# Design review: a nanobody against a pyridoxamine 5'-phosphate oxidase domain protein

The nanobody covers a surface formed by two helices, one near the N-terminus and one late in the chain, together with neighbouring strands and loops. This patch mixes hydrophobic and charged side chains, and belongs to a pyridoxamine 5'-phosphate oxidase N-terminal domain-containing protein from Nitrososphaerota.

Target sequence: MVQIKEDIIRLIIKQEHVVLVGSVSADGIPNISPRYVLGILENEKLLFADAFENKTFHNINAWPKVTAAVFDRDTQGGYQLKGDAEGQSDPKLISQAETRLKEFGIYEKPKKVWTLVVKEIFSLEPSAKSRYPFSPYYR

Starting nanobody: QLQLVESGGGLVQAGGSLRLSCTASGSATLMGWFRQGPGKEREFVAVIDRIFDNTYYVDSVKGRFTISRDNAKNTLYLQMNSLKSEDTAVYYCAAKVGVRSRTDYWGKGTRVTVSS

Predicted structure:
Amino acid sequence: MVQIKEDIIRLIIKQEHVVLVGSVSADGIPNISPRYVLGILENEKLLFADAFENKTFHNINAWPKVTAAVFDRDTQGGYQLKGDAEGQSDPKLISQAETRLKEFGIYEKPKKVWTLVVKEIFSLEPSAKSRYPFSPYYR
Amino acid sequence: QLQLVESGGGLVQAGGSLRLSCTASGSATLMGWFRQGPGKEREFVAVIDRIFDNTYYVDSVKGRFTISRDNAKNTLYLQMNSLKSEDTAVYYCAAKVGVRSRTDYWGKGTRVTVSS
């Protein structure tokens, strides 16, 4: 199992706990949608919830391979965390997820609480050869 | 407006222990400790999540320092064992109140001096 290091956790916090979650339908169609990271468990798992039967909900039920990406526009670097979606049924964990959702202003009960069990972590920083061919200006 | 008050600093011999406390005027999503040594920039020490009790430490303190909290008292602790001279610093309590806040709240700090 892969440990989520402190710099990745601090970047997630810097991005207001939002990551982009990638999933794939049974037909192989990719989907990307934002999710709040509700918690980080055992430094190995990202906790998520879905309040609705959205594309991510259906994709992970059919094929549990997911990725989560977080990017820092200030440094133009980031991380991609890949692994498996695992549904969660522990009442204590579900209650903790609901408490965190309320901190985000989300009061709907989740239809699914799940974790990304991290298997691989990739840096998204440009290599020396890929140096910014287009300089982003951000004001 | 969240207020943070540190206590527990002092003078201690190398190899000794201290326990720092930080009392908050309300709850916060994340709470942690930073420190600033003489002539150095402020550096991260440890953080704990209010809900999940997940803790993270800078490598130089792992195995020696333990962060903990008492939610009923809105109090954060840092147990510092096996202290070294390089641990000499002003220790600051820090917090984020909201999950979307980019504003950090800081205490005034408590001084820790580790003598040889």

Structures and outcomes are computed, not measured, with each binding change reflecting how a model rates that variant's interface. Each design edits the reference, the best variant so far, and is compared with it. Numbering is sequential along each chain and follows no antibody scheme.

## 1. T29R/Y56N

T29R/Y56N is predicted to be neutral, so the start remains the reference. Binder position 29 trades a hydrogen bond to target Glu103 for packing against Glu16 and His17. Binder position 56 leaves target Ile9 and Asn43 to hydrogen-bond with Arg10. The nanobody also sits differently, so this says little about either edit in the original pose.

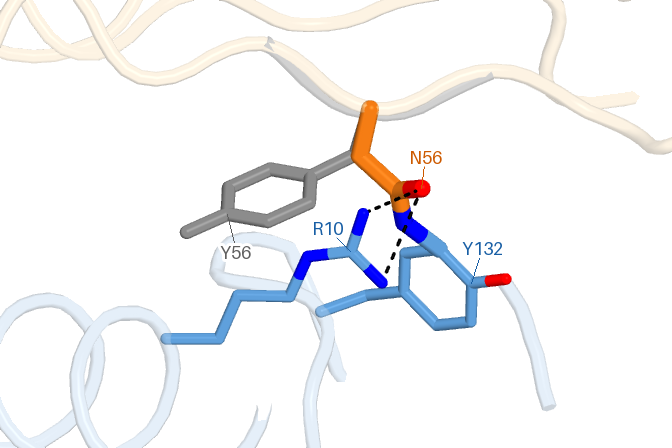
Y56N near target Arg10 and Tyr132, with the old binder overlaid on the new pose (old side chain gray, new orange, target blue). In every panel, a dashed line is a polar contact in that particular model; some don't hold up in repeat predictions, and the text doesn't count them.

## 2. I51N

I51N underperforms in silico. Binder Ile51 rests against Gln96, Thr99 and Arg100 of the target's later helix, and its backbone hydrogen-bonds to Gln96. With asparagine, no reliable pose emerges. A polar amide probably suits the carbon-rich parts of those side chains less well.

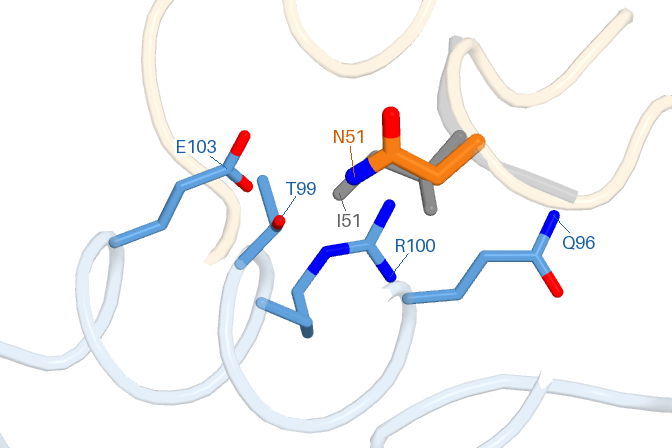
I51N overlaid on the reference pose, near target Gln96, Thr99 and Arg100.

## 3. N54P/R102K

With N54P/R102K, predicted affinity decreases. In the reference, binder Asn54 hydrogen-bonds to the backbone of target Ile40, while binder Arg102 bonds to the backbone of target Lys14 and pairs with Glu16. Proline cannot donate a hydrogen bond, and lysine offers fewer than arginine. Either could explain the variant's uncertain placement.

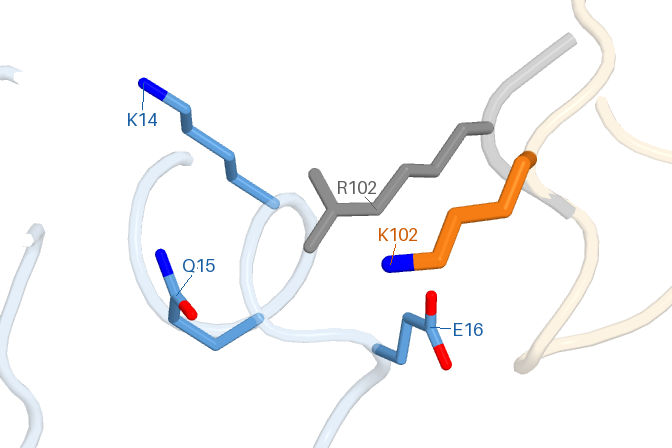
R102K overlaid on the reference pose, near target Lys14, Gln15 and Glu16.

## 4. I51S/F52T

I51S/F52T is inferior by the score. Binder Phe52 lies between the target's strands (Leu38, Gly39, Leu41, Leu47) and later helix (Gln96, Arg100). Replacing both it and Ile51 with small polar residues removes much hydrophobic surface, which may be why the complex is no longer modelled with confidence.

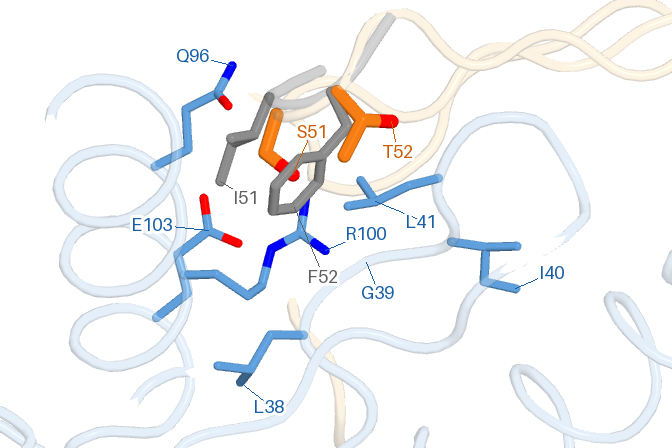
I51S/F52T overlaid on the reference pose, near target Leu38, Leu41, Gln96 and Arg100.

## 5. T55K/R100W

T55K/R100W is predicted to be deleterious. Binder Thr55 only grazes target Asn43, and binder Arg100 brushes target Glu16, Tyr36 and Phe104. Such light contacts do not explain why the variant lacks a dependable pose.

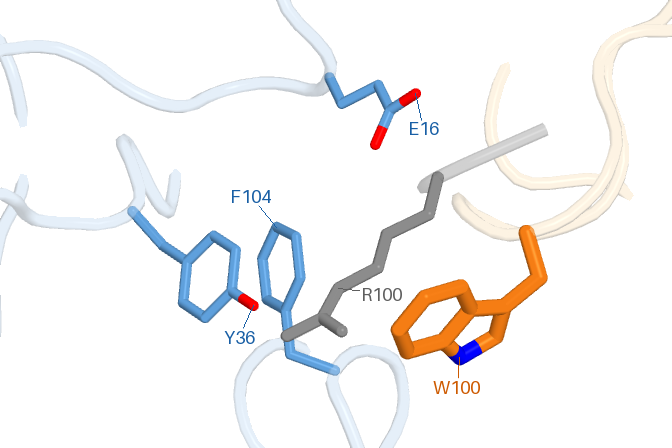
R100W overlaid on the reference pose, near target Glu16, Tyr36 and Phe104.

## 6. Y56D

Y56D lowers predicted affinity. Binder Tyr56 leans on target Ile9 and Asn43, whereas the aspartate variant cannot be placed reliably. A short, charged side chain is probably a poor partner for Ile9, particularly with target Glu6 nearby.

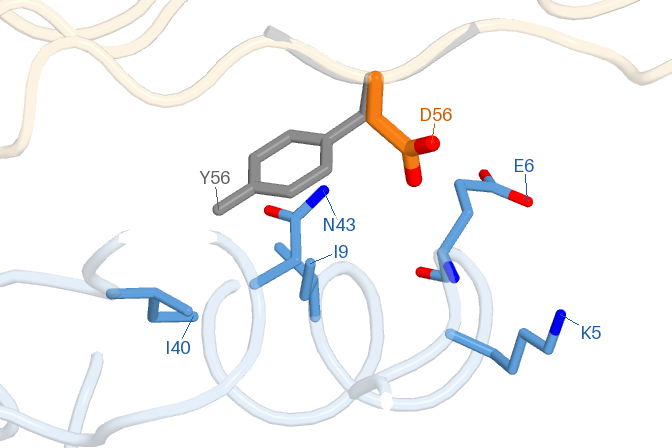
Y56D overlaid on the reference pose, near target Glu6, Ile9 and Asn43.

## 7. R50K/R102V

R50K/R102V underperforms the reference in silico. Binder Arg50 and Arg102 form salt bridges with target Glu103 and Glu16, respectively. Lysine keeps the charge and valine does not, making R102V the likelier cause, but the edits are not separated and the new pose is uncertain.

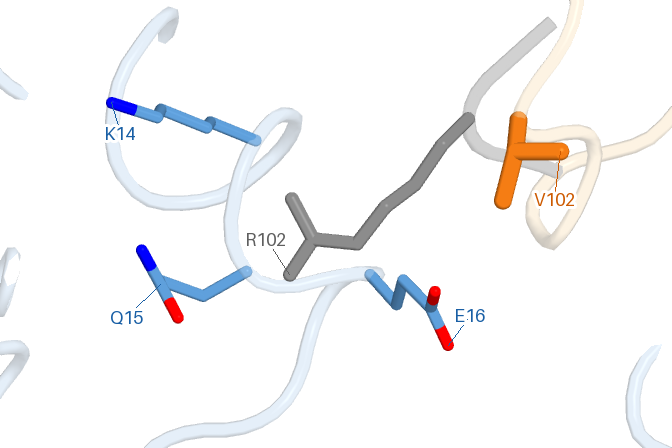
R102V near target Lys14, Gln15 and Glu16.

## 8. T29S/V99A

With T29S/V99A, predicted affinity increases, and this design becomes the reference. Binder Ser29 keeps the hydrogen bond to target Glu103. Binder Ala99 retains its backbone bond to target His17 and its packing against His17 and Phe104, but gives up valine's contacts with target Arg100 and Glu103.

Next door, binder Arg100 gains a salt bridge to target Glu16 and a hydrogen bond to its backbone. The smaller side chains may let this loop settle more closely, though neither edit can be credited alone.

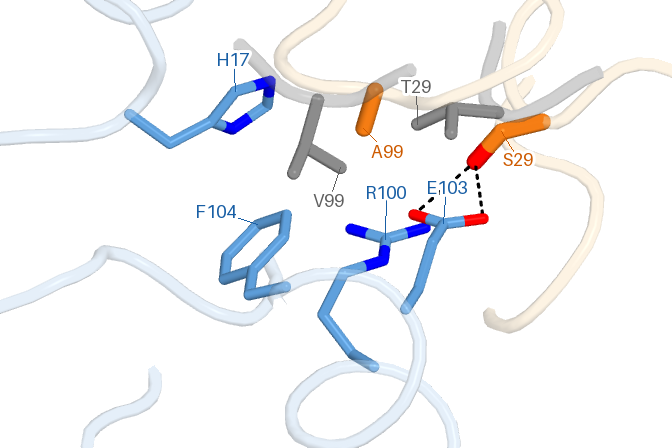
T29S/V99A near target His17, Arg100, Glu103 and Phe104.

## 9. N54L/V97S

N54L/V97S is far inferior by the score. Leucine cannot reproduce the side-chain hydrogen bond from binder Asn54 to the backbone of target Ile40, while binder Val97 hardly reaches target Glu103. That casts suspicion on position 54, although paired edits and an unresolved pose leave the cause open.

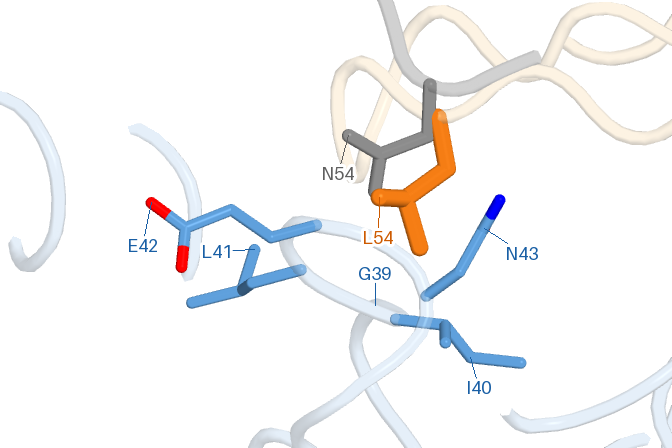
N54L overlaid on the reference pose, near target Ile40, Glu42 and Asn43.

## 10. Y56M

Y56M is predicted to be strongly beneficial and is carried forward. Binder Tyr56 touches target Ile9, Ile40 and Asn43 and hydrogen-bonds to the Ile40 backbone. Methionine gives up Ile40 and lies along target Lys5, Glu6, Ile9 and Asn43.

Binder Asn54 also rearranges, exchanging its bond to target Ile40 for packing there and for hydrogen bonds to the backbone and side chain of Asn43. A flexible hydrophobic chain may fit the N-terminal helix better than a broad ring, freeing Asn54 to reach the target's loop.

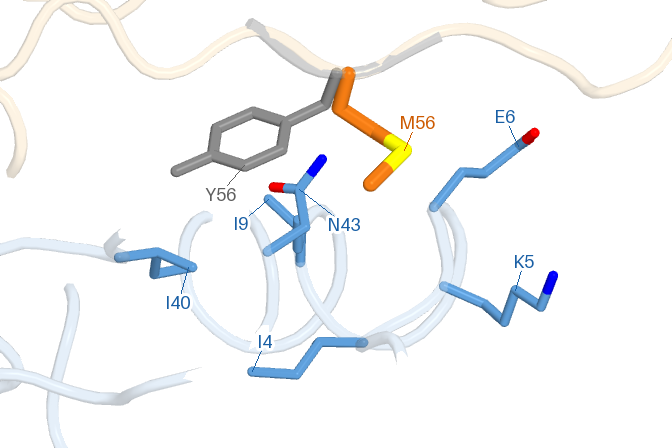
Y56M near target Lys5, Glu6, Ile9, Ile40 and Asn43.

## 11. D49S/R100I

Predicted affinity falls sharply with D49S/R100I. In the reference, binder Asp49 pairs with target Arg100, while binder Arg100 pairs with target Glu16 and lies against His17, Tyr36 and Phe104. Neither replacement can form a salt bridge, and no convincing pose remains. One or both charge pairs probably matter.

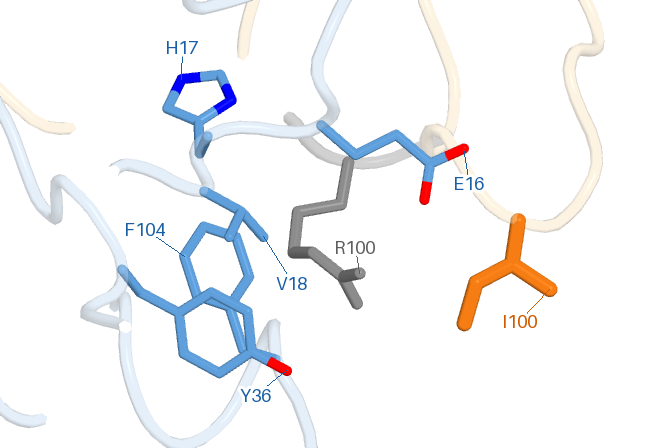
R100I overlaid on the reference pose, near target Glu16, His17, Tyr36 and Phe104.

## 12. T55D

T55D greatly underperforms in silico. Threonine and aspartate make the same backbone hydrogen bond to target Asn43, so the contacts do not account for the result. The added charge or an altered loop preference might.

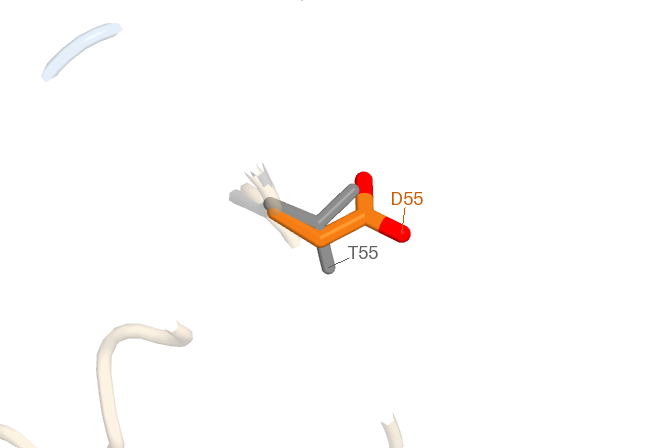
T55D, with no target residue close enough to be drawn.

## 13. R50L/M56I

R50L/M56I is superior by the score and becomes the reference. Binder Arg50 no longer has a steady target partner at this stage, and leucine has none either. Binder Ile56 keeps methionine's packing against target Glu6 and Ile9 but leaves Lys5 and Asn43.

Elsewhere, binder Ser29 gains a hydrogen bond to target Arg100, and binder Ala99 loses its backbone bond to target His17. A compact aliphatic residue appears compatible with position 56, but the gain could come from either edit.

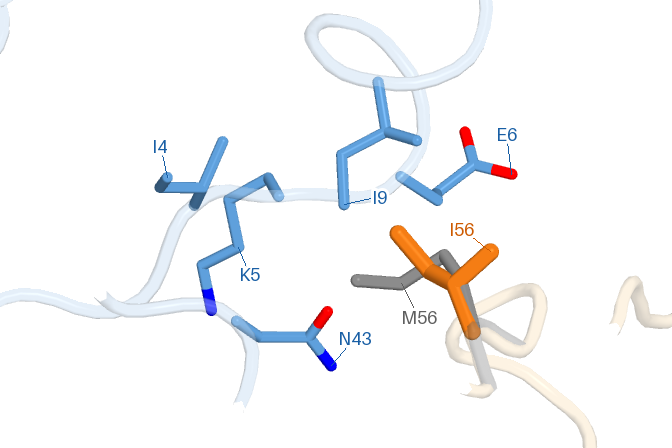
M56I near target Lys5, Glu6, Ile9 and Asn43.

## 14. I56P/A99I

I56P/A99I is predicted to be strongly deleterious. Binder Pro56 still touches target Glu6 and Ile9, and binder Ile99 packs against target Glu103 while switching its backbone bond from Glu103 to His17. However, hydrogen bonds from binder Ser29 to target Arg100 and from binder Thr55 to target Asn43 disappear. Binder Arg100 trades its bond to the target's Glu16 backbone for one to Tyr36. Proline may distort the backbone, or isoleucine may crowd its loop.

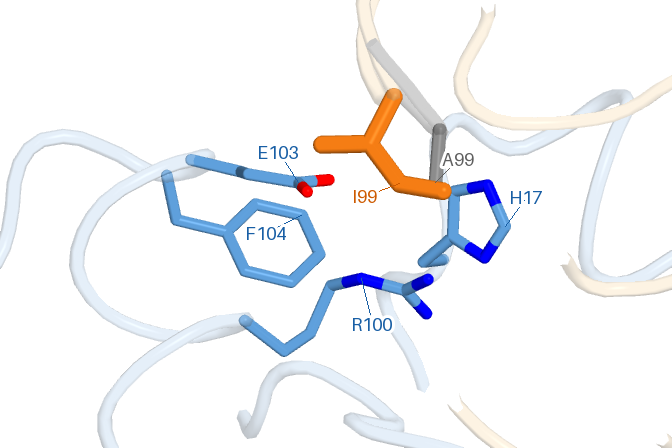
A99I near target His17, Arg100, Glu103 and Phe104.

## 15. F52H/G98D

F52H/G98D is much inferior by the score. Histidine puts a smaller, polar ring into the leucine-rich site of binder Phe52, which now includes target Leu93. Aspartate adds negative charge where binder Gly98 skims target Glu103. Either mismatch could underlie the poorly defined complex.

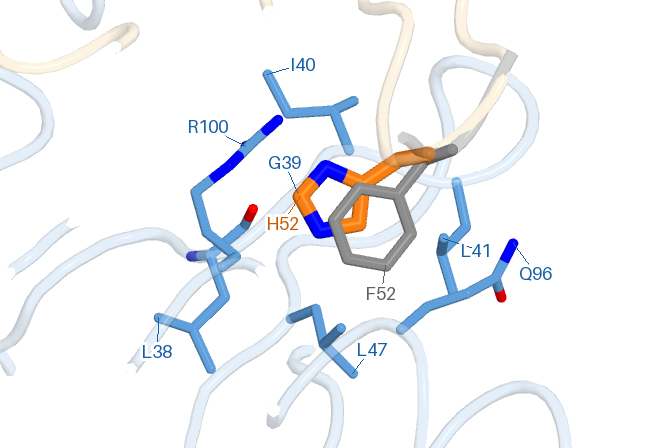
F52H overlaid on the reference pose, near target Leu38, Leu41, Leu47 and Gln96.

## 16. F52Y

With F52Y, predicted affinity decreases steeply. The edit adds only a hydroxyl to the ring nestled among target Leu38, Leu41, Leu47 and Leu93, yet the pose becomes unreliable. The pocket probably lacks the room or the polar partner that group needs.

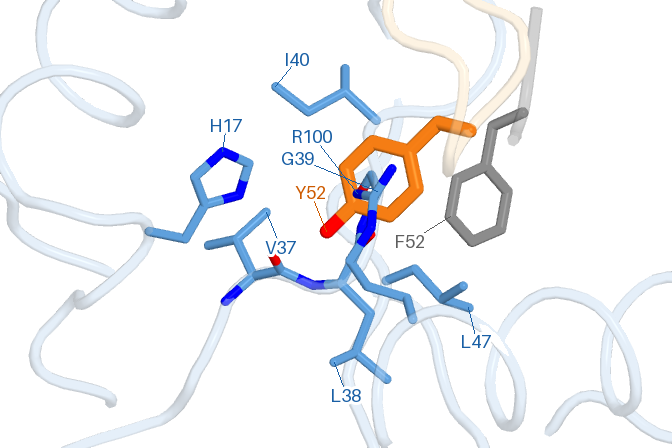
F52Y overlaid on the reference pose, near target Val37, Leu38, Gly39 and Leu47.

## 17. I51N

I51N, now made in the current reference, underperforms by a wide margin in silico. Binder Ile51 still covers target Gln96, Thr99 and Arg100, and asparagine again leaves the placement uncertain. Agreement with design 2 supports a preference for nonpolar packing here.

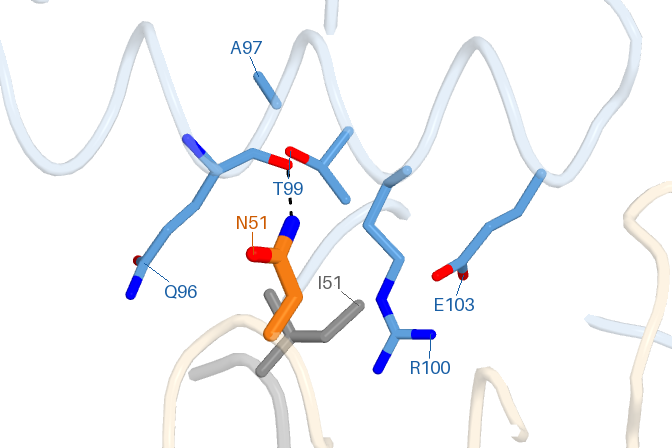
I51N near target Gln96, Thr99 and Arg100.

## The best design and what the target favors

Design 13 is the best overall. It differs from the start by T29S/R50L/Y56I/V99A, far outperforms it in silico, and has a confidently predicted interface.

Final nanobody: QLQLVESGGGLVQAGGSLRLSCTASGSASLMGWFRQGPGKEREFVAVIDLIFDNTIYVDSVKGRFTISRDNAKNTLYLQMNSLKSEDTAVYYCAAKVGARSRTDYWGKGTRVTVSS

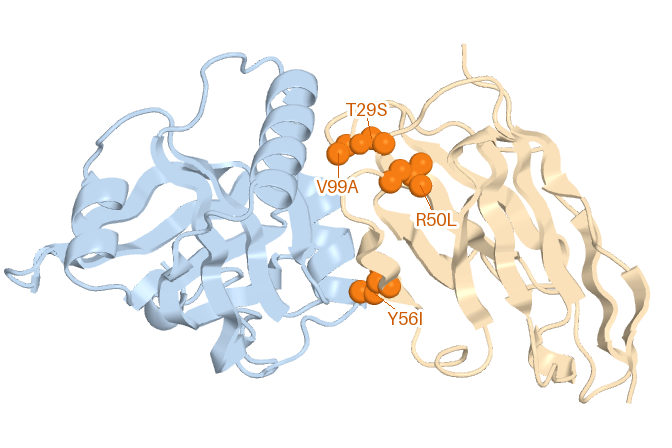
The whole final complex, with the target pale blue, the binder pale orange and side chains that differ from the start as orange spheres.

The predictions favor a hydrophobic center, with binder Phe52 in the target's leucine-lined pocket and binder Ile51 against the later helix. At binder position 56, they favor methionine or isoleucine over target Ile9. Small residues at binder positions 29 and 99 are favored as a pair, with serine bonding to target Arg100 and Glu103 and alanine resting against target His17 and Phe104.

Around that center, the best models keep salt bridges from binder Asp49 to target Arg100 and from binder Arg100 and Arg102 to target Glu16. They also keep binder Asn54 hydrogen-bonded to the target loop around Asn43. These residues look worth preserving, although they are tested only in paired edits.

The predictions argue most clearly against binder asparagine at 51, tyrosine at 52, and aspartate at 55 or 56. With less certainty, they also disfavor other polar residues at 52, proline at 54 or 56, and added bulk at 99.